Designing an antibody Fv against the BAZ1A bromodomain

A tryptophan in a surface loop is the landmark of this site on the BAZ1A bromodomain (UniProt Q9NRL2), where nonpolar side chains sit among lysines and acids. All structures and outcomes here are computed, and no experiment supports them.

Target: GGVHELSAFEQLVVELVRHDDSWPFLKLVSKIQVPDYYDIIKKPIALNIIREKVNKCEYKLASEFIDDIELMFSNCFEYNPRNTSEAKAGTRLQAFFHIQAQKL

Starting design: VH: QVQLVESGGGVVQPGRSLRLSCAASGFTFSSYAMHWVRQAPGKGLEWVAVISYEGSDKYSVDSVKGRFTISRDNSKNTLFLQMNSLRAEDTAVYYCARIPYYSRGTYFDPWGQGTTVTVSS VL: QSVLTQPPSVSAAPGQKVTISCSGSSSNIGYEYVSWYQQLPGTAPKLLIYENNKRPSGIPDRFSGSKSGTSTTLGITGLQTGDEADYYCATWDDSLSGYVFGGGTKLTVL

A model of the two together, with the target as the first chain:
């Protein structure tokens, strides 16, 4: 939990944002675009929010940061059937995240 | 067969009101967000409004906000557009359209055949 | 002025190939799926392409879609006189919080 650990969280979030499969996760799902989303997903989260929490030093433990990232993927798989482009992107980005998170 | 049929169009003077209806059949209407899209004579398509599957969330473009209200009656498989304070620029063919249930909602399928609204003095 | 820019018209002979471009921005095509619609004279629009490049059942493979950056293209090969129609691209625009259509392209088959 120091400045060094927060720099690592920032670097990891930047790598996730740069990944080709980040597009479903960059920002919160629009209620106008997907009107039923927030009836199903009660703890919404996205990469822009996680990055802001890192910038504001809101993560005290690496597990808290990892939990938010995993929540992001869990929401994707809960809302989207497996055959959707969103779920497939989520699967690939989560695999990339697991590799990168080993460095924490 | 999936079908959407609009009705309620007509010729009205500016400032008057009309209510459009869209009858849905061939699919579970209550499972889908529904939309209105309009097309002025000789012009392109313009998205107008959306309503969530249970009717609790409604949104419309700025040009009609405060004047048009989208609504639905799921027990009758019917979508509505209440159009108040009509203006000449609201003259168009009005289509109802569906966005598929399980996607990010970036495409319309099917479309109704449209109902014509003409606003003129 | 449409948020999505399409050429107003294109033309080609029967049997030829034509492409119709659609240019947008990072608030729409750059992040969002694109769909394409065919509107035959006097009829309602019909879905032609969804999720950038997928065809619904019943649409022949001579219709194709592609996306690169903030632009998308509809390709039509083996042109037939029945392909004469207006063609519209569409997508979600995050900055406007709404769906946007291109201005439409009239295809003439000579």

Binder residues are marked VH or VL, and unmarked residues belong to the target. Numbering is sequential along each chain. Every step modifies the best design so far, called the reference, and is compared with it.

1. Problem: VL Y31 in CDR-L1 rests against L26, and VL E51 in CDR-L2 hydrogen-bonds to S85. What does VL Y31→N/E51→Y do? Solution: The design probably ranks worse. Neither new residue keeps a steady contact, so the lost packing and hydrogen bond may both matter.

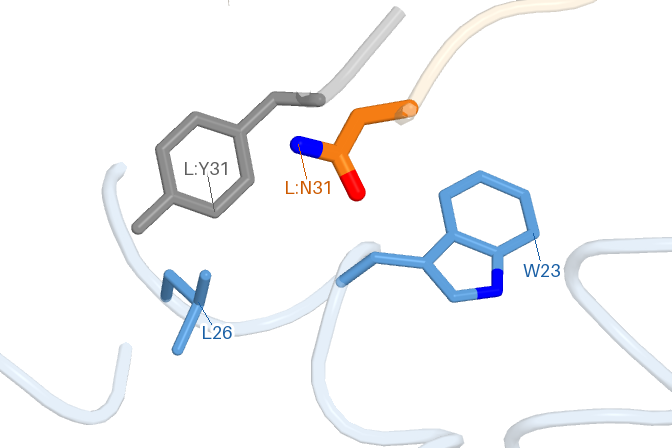
VL Y31→N near W23 and L26, with the old side chain gray, the new one orange and target residues blue. Dashes in these pictures mark polar contacts in a single prediction; the text counts only contacts that most of the models share.

2. Problem: VH I99 in CDR-H3 has no steady target contact, while VL Y31 lies against L26. How does VH I99→Q/VL Y31→N fare? Solution: It ranks far worse. No reliable pose emerges, so contacts cannot explain the result.

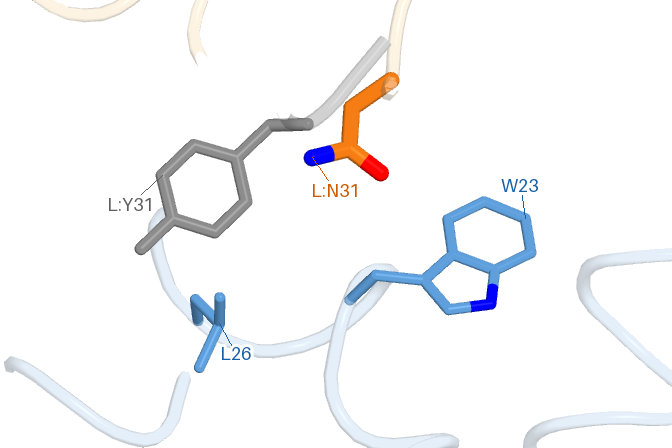
VL Y31→N, shown with W23 and L26.

3. Problem: VL Y33 in CDR-L1 leans on W23; in CDR-L3, VL S97 grazes I32 and VL G98 has no steady partner. What follows from VL Y33→F/S97→D/G98→A? Solution: This design ranks far better and becomes the reference. VL F33 meets both W23 and S85, VL D97 settles against I32, and VL A98 stays clear. The VH R104 backbone gains a hydrogen bond to E86. Shedding the hydroxyl may let the ring sit more snugly, but no change is tested alone.

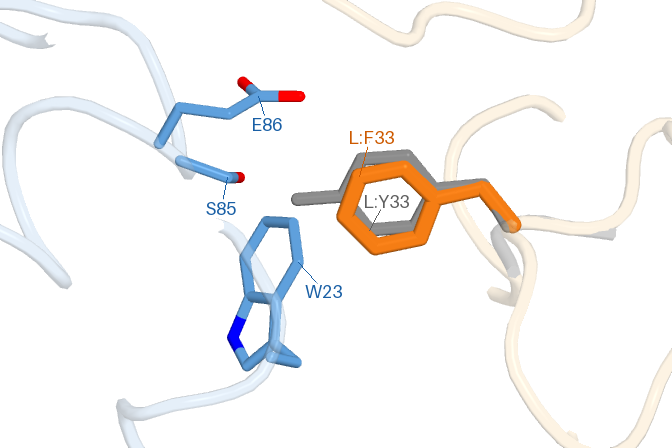
VL Y33→F beside W23, S85 and E86.

4. Problem: VH I99 lacks a steady partner, VL Y31 touches L26, and VL E51 bonds to S85. What happens with VH I99→K/VL Y31→N/VL E51→Y? Solution: The result ranks far worse. VL Y51 reaches W23 and bonds to E86, but VH K99 only brushes Q33 and V34, and VL N31 only brushes K27. The gains apparently cannot offset lost packing at L26, lost bonds to S85 and the parting of VH A33 from P35.

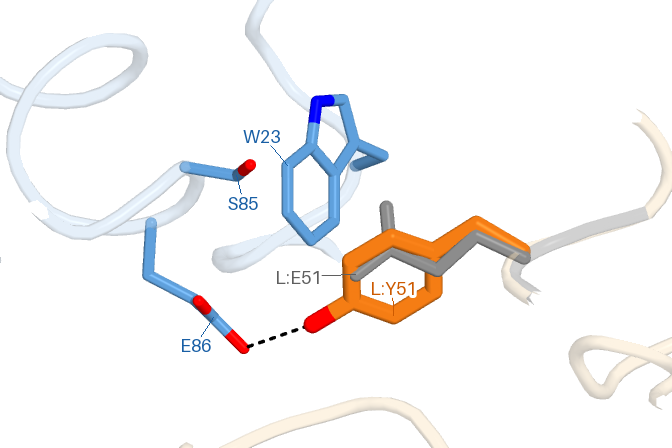
VL E51→Y near W23, S85 and E86, with the old binder overlaid on the new pose.

5. Problem: In CDR-H3, neither VH I99 nor VH P110 steadily touches the target, whereas VL Y31 covers L26. Where does VH I99→K/VH P110→Y/VL Y31→N land? Solution: It ranks worse. VH K99 skims Q33, and the other new residues find no partner. Packing is lost at L26, P35 and T84, a plausible cause.

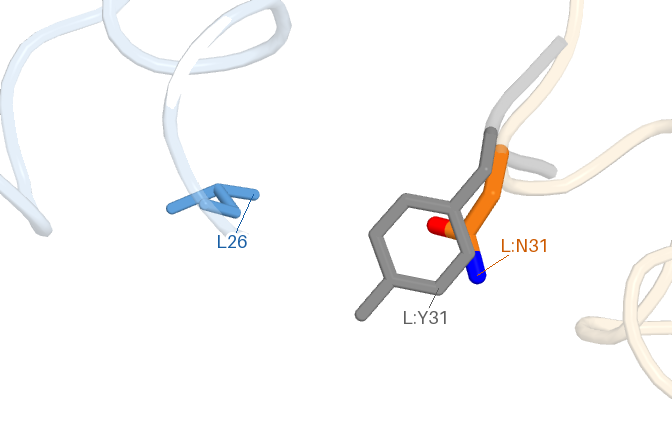
VL Y31→N next to L26.

6. Problem: With VH I99 off the target and VL Y31 on L26, what comes of VH I99→K/VL Y31→D? Solution: The pair ranks slightly worse. VH K99 grazes Q33 and V34, VL D31 holds no contact, and VH D57 loses its salt bridge to K31. Aspartate, like asparagine, seems too small to replace the ring.

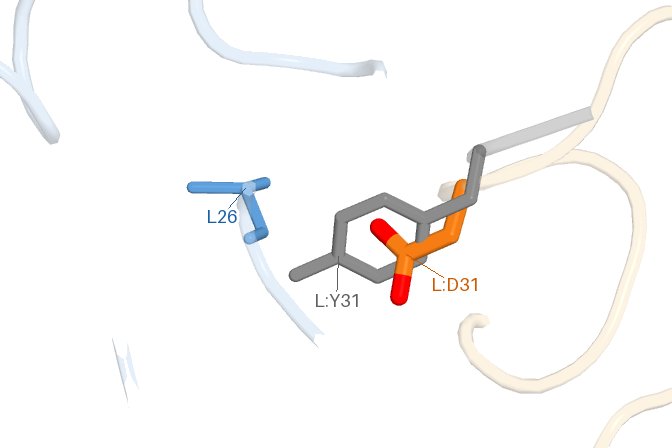
VL Y31→D next to L26.

7. Problem: In CDR-H2, VH S56 grazes D39, and VH D57 pairs with K31 while lying near the like-charged D39. In CDR-H3, VH I99 has no steady partner, and VH Y101 contacts Y79 and P81, bonding to the Y79 backbone. What does VH S56→K/D57→E/I99→K/Y101→S bring? Solution: The design ranks better and is the new reference. VH E57 keeps the salt bridge and reaches P35, and VH K99 bonds to the Q33 backbone. VH K56 and VH S101 merely brush D39 and Y79, respectively. Added positive charge may suit this acid-rich region, though the credit cannot be divided.

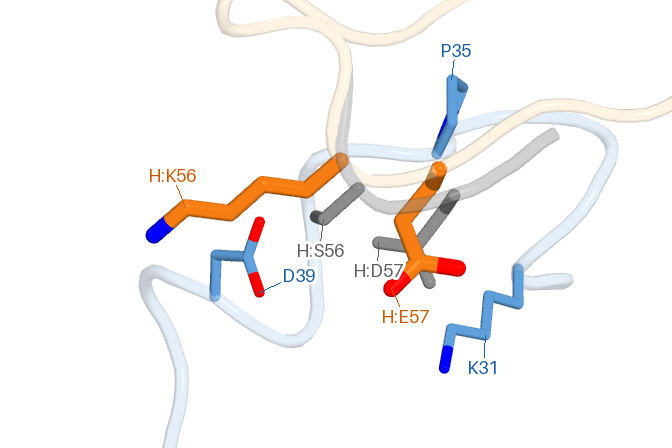
VH S56→K/D57→E with K31, P35 and D39.

8. Problem: VL E32 in CDR-L1 hydrogen-bonds to Q33. What is the effect of VL E32→H? Solution: The design ranks about level, and the reference stays. Histidine hardly reaches Q33, suggesting that the bond is dispensable or offset by new CDR-H3 contacts with Y79 and E86.

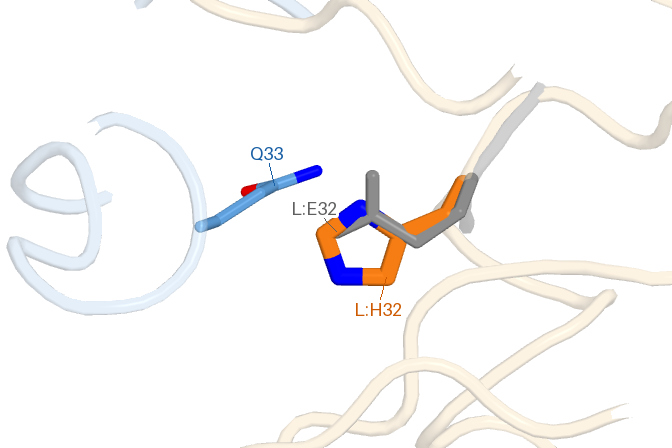
VL E32→H beside Q33.

9. Problem: In CDR-H3, VH R104 lies against W23 and E86 and bonds to the P24 and K27 backbones, while VH T106 skims Q33. How does VH R104→Y/T106→D compare? Solution: The ranking hardly moves, so neither change is kept. Tyrosine covers W23, P24 and E86 but gives up the bonds to P24 and K27, while VH D106 bonds to Q33. Gains and losses seem to cancel.

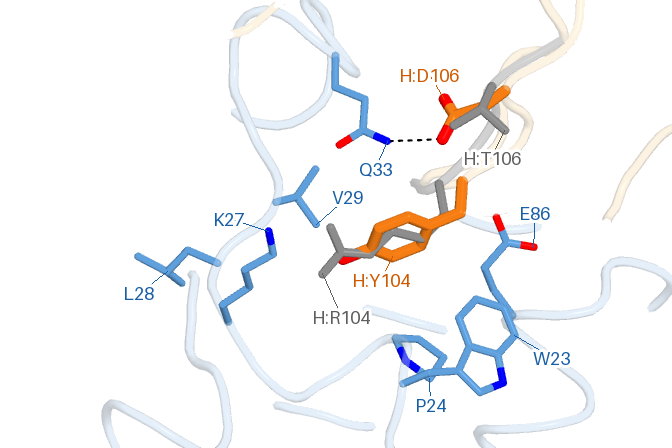
VH R104→Y/T106→D among W23, P24, K27, Q33 and E86.

10. Problem: VH E57 contacts K31 and P35, and VH R104 spans W23, P24, K27 and E86. What about VH E57→D/R104→S? Solution: This pair ranks worse. VH D57 retains K31 but leaves P35, and VH S104 holds only E86. Losing a large side chain against W23 is a likely cause, although it is not isolated.

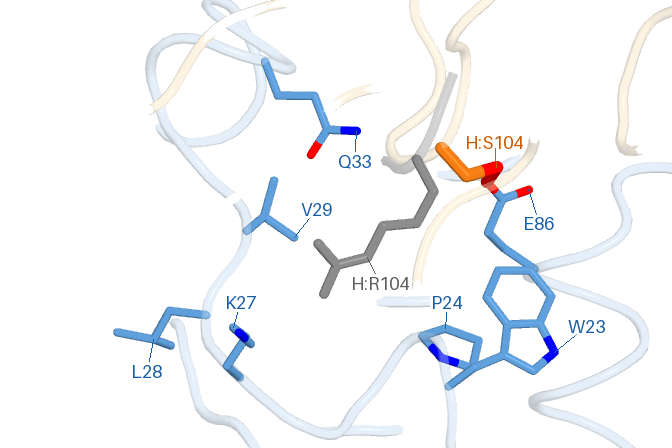
VH R104→S among W23, P24, K27 and E86.

11. Problem: VL S35 in CDR-L1 makes no steady target contact. What does VL S35→A do? Solution: It ranks about the same and is set aside. Alanine also stays off the target, which probably explains why little changes despite some shifting contacts elsewhere.

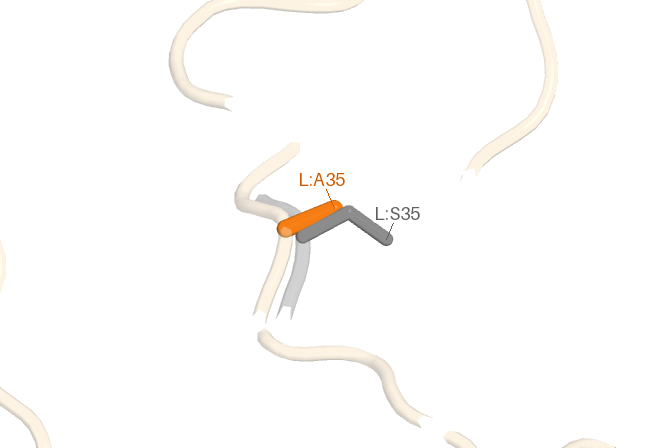
VL S35→A, with no target residue near enough to draw.

12. Problem: VH E54 in CDR-H2 grazes D36, VH G105 in CDR-H3 grazes Q33 and E86, and VL Y31 rests on L26. How does VH E54→S/VH G105→A/VL Y31→N fare? Solution: It ranks roughly level, leaving the reference in place. VH S54 brushes D36 and D39, and the VH A105 backbone bonds to Q33. That gain may balance the loss of L26 packing and of the bond from VL E32 to Q33.

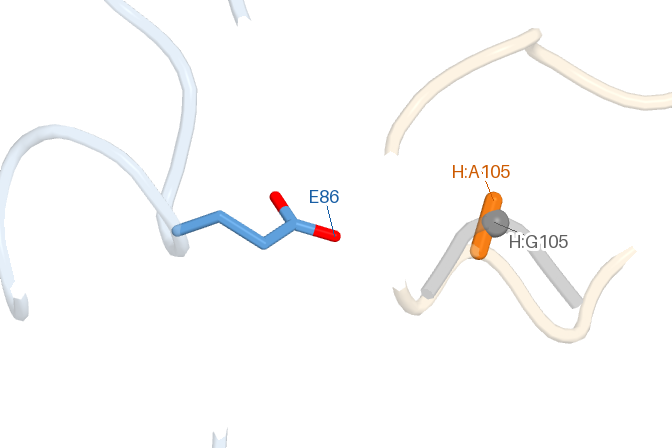
VH G105→A near E86.

13. Problem: VH E57 meets K31 and P35, VH G105 skims Q33 and E86, and VL E32 bonds to Q33. What results from VH E57→D/VH G105→A/VL E32→H? Solution: The combination ranks better and becomes the reference. VH D57 keeps the salt bridge, VL H32 grazes Q33, and the backbones of VH A105 and VH S101 bond to Q33 and Y79, respectively. Alanine, stiffer than glycine, may steady CDR-H3, this time with VL Y31 intact, but it is never tested alone.

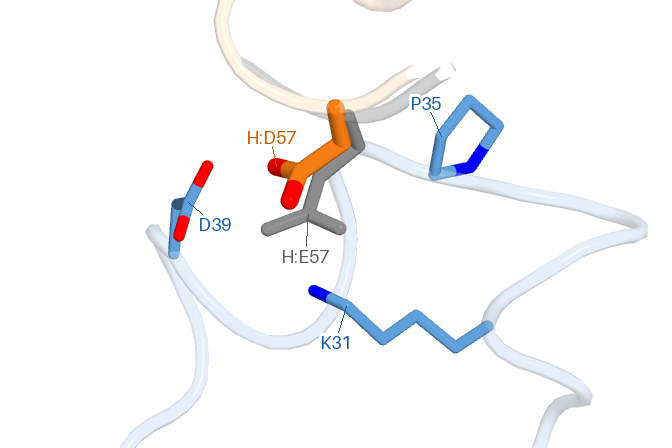
VH E57→D with K31, P35 and D39.

14. Problem: VH S52 in CDR-H2 sits against P35. What happens with VH S52→H? Solution: The design ranks far worse. Histidine contacts K31 and P35 and bonds to the K31 backbone, but VH A33 and VH V50 lose P35, and VH Y53 loses its backbone bond to D36. The bulky ring probably pries open a close-fitting pocket.

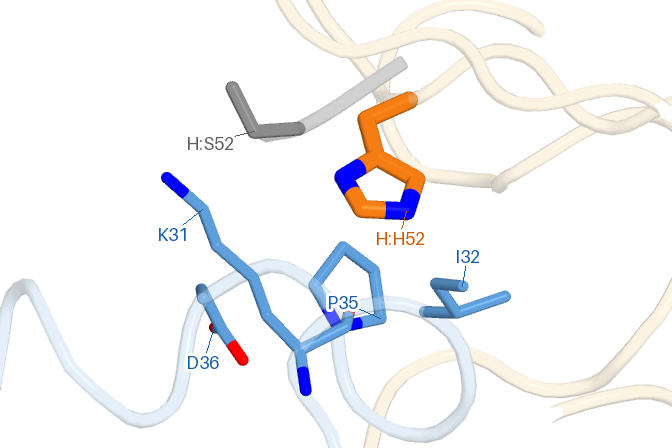
VH S52→H among K31, I32, P35 and D36.

The best design comes from step 13 and ranks far better than the start, with a confidently predicted interface. It carries VH S56→K/I99→K/Y101→S/G105→A and VL E32→H/Y33→F/S97→D/G98→A.

Final design: VH: QVQLVESGGGVVQPGRSLRLSCAASGFTFSSYAMHWVRQAPGKGLEWVAVISYEGKDKYSVDSVKGRFTISRDNSKNTLFLQMNSLRAEDTAVYYCARKPSYSRATYFDPWGQGTTVTVSS VL: QSVLTQPPSVSAAPGQKVTISCSGSSSNIGYHFVSWYQQLPGTAPKLLIYENNKRPSGIPDRFSGSKSGTSTTLGITGLQTGDEADYYCATWDDSLDAYVFGGGTKLTVL

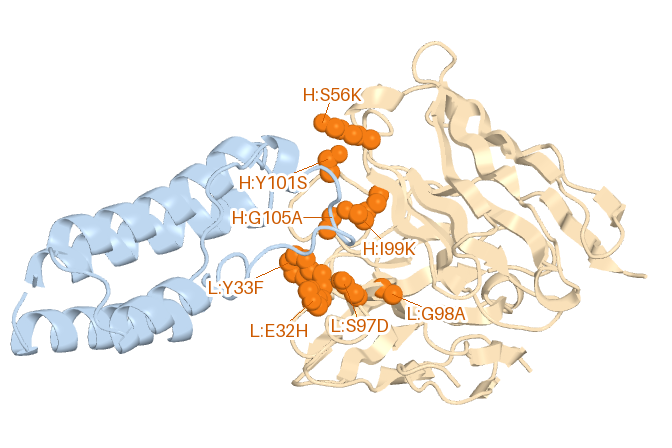
The final complex, with the target pale blue, the binder pale orange and side chains that differ from the start as orange spheres.

The predictions favor large side chains around W23 and L26: aromatic rings at VL 31 and VL 33, and arginine, or perhaps tyrosine, at VH 104. I32 is covered by VH W47, VH Y59 and VL W92. The target's lysines take acidic partners, aspartate or glutamate at VH 57 for K31 and VL D94 for K27. S85 takes hydrogen bonds from VL E51 and VL K54, while the CDR-H3 backbone bonds to Q33, Y79, N80 and E86. Around P35, the models favor a compact pocket lined by VH A33, VH V50 and VH S52. They argue against bulk at VH 52 and, less directly, against short polar replacements at VL 31 or VH 104.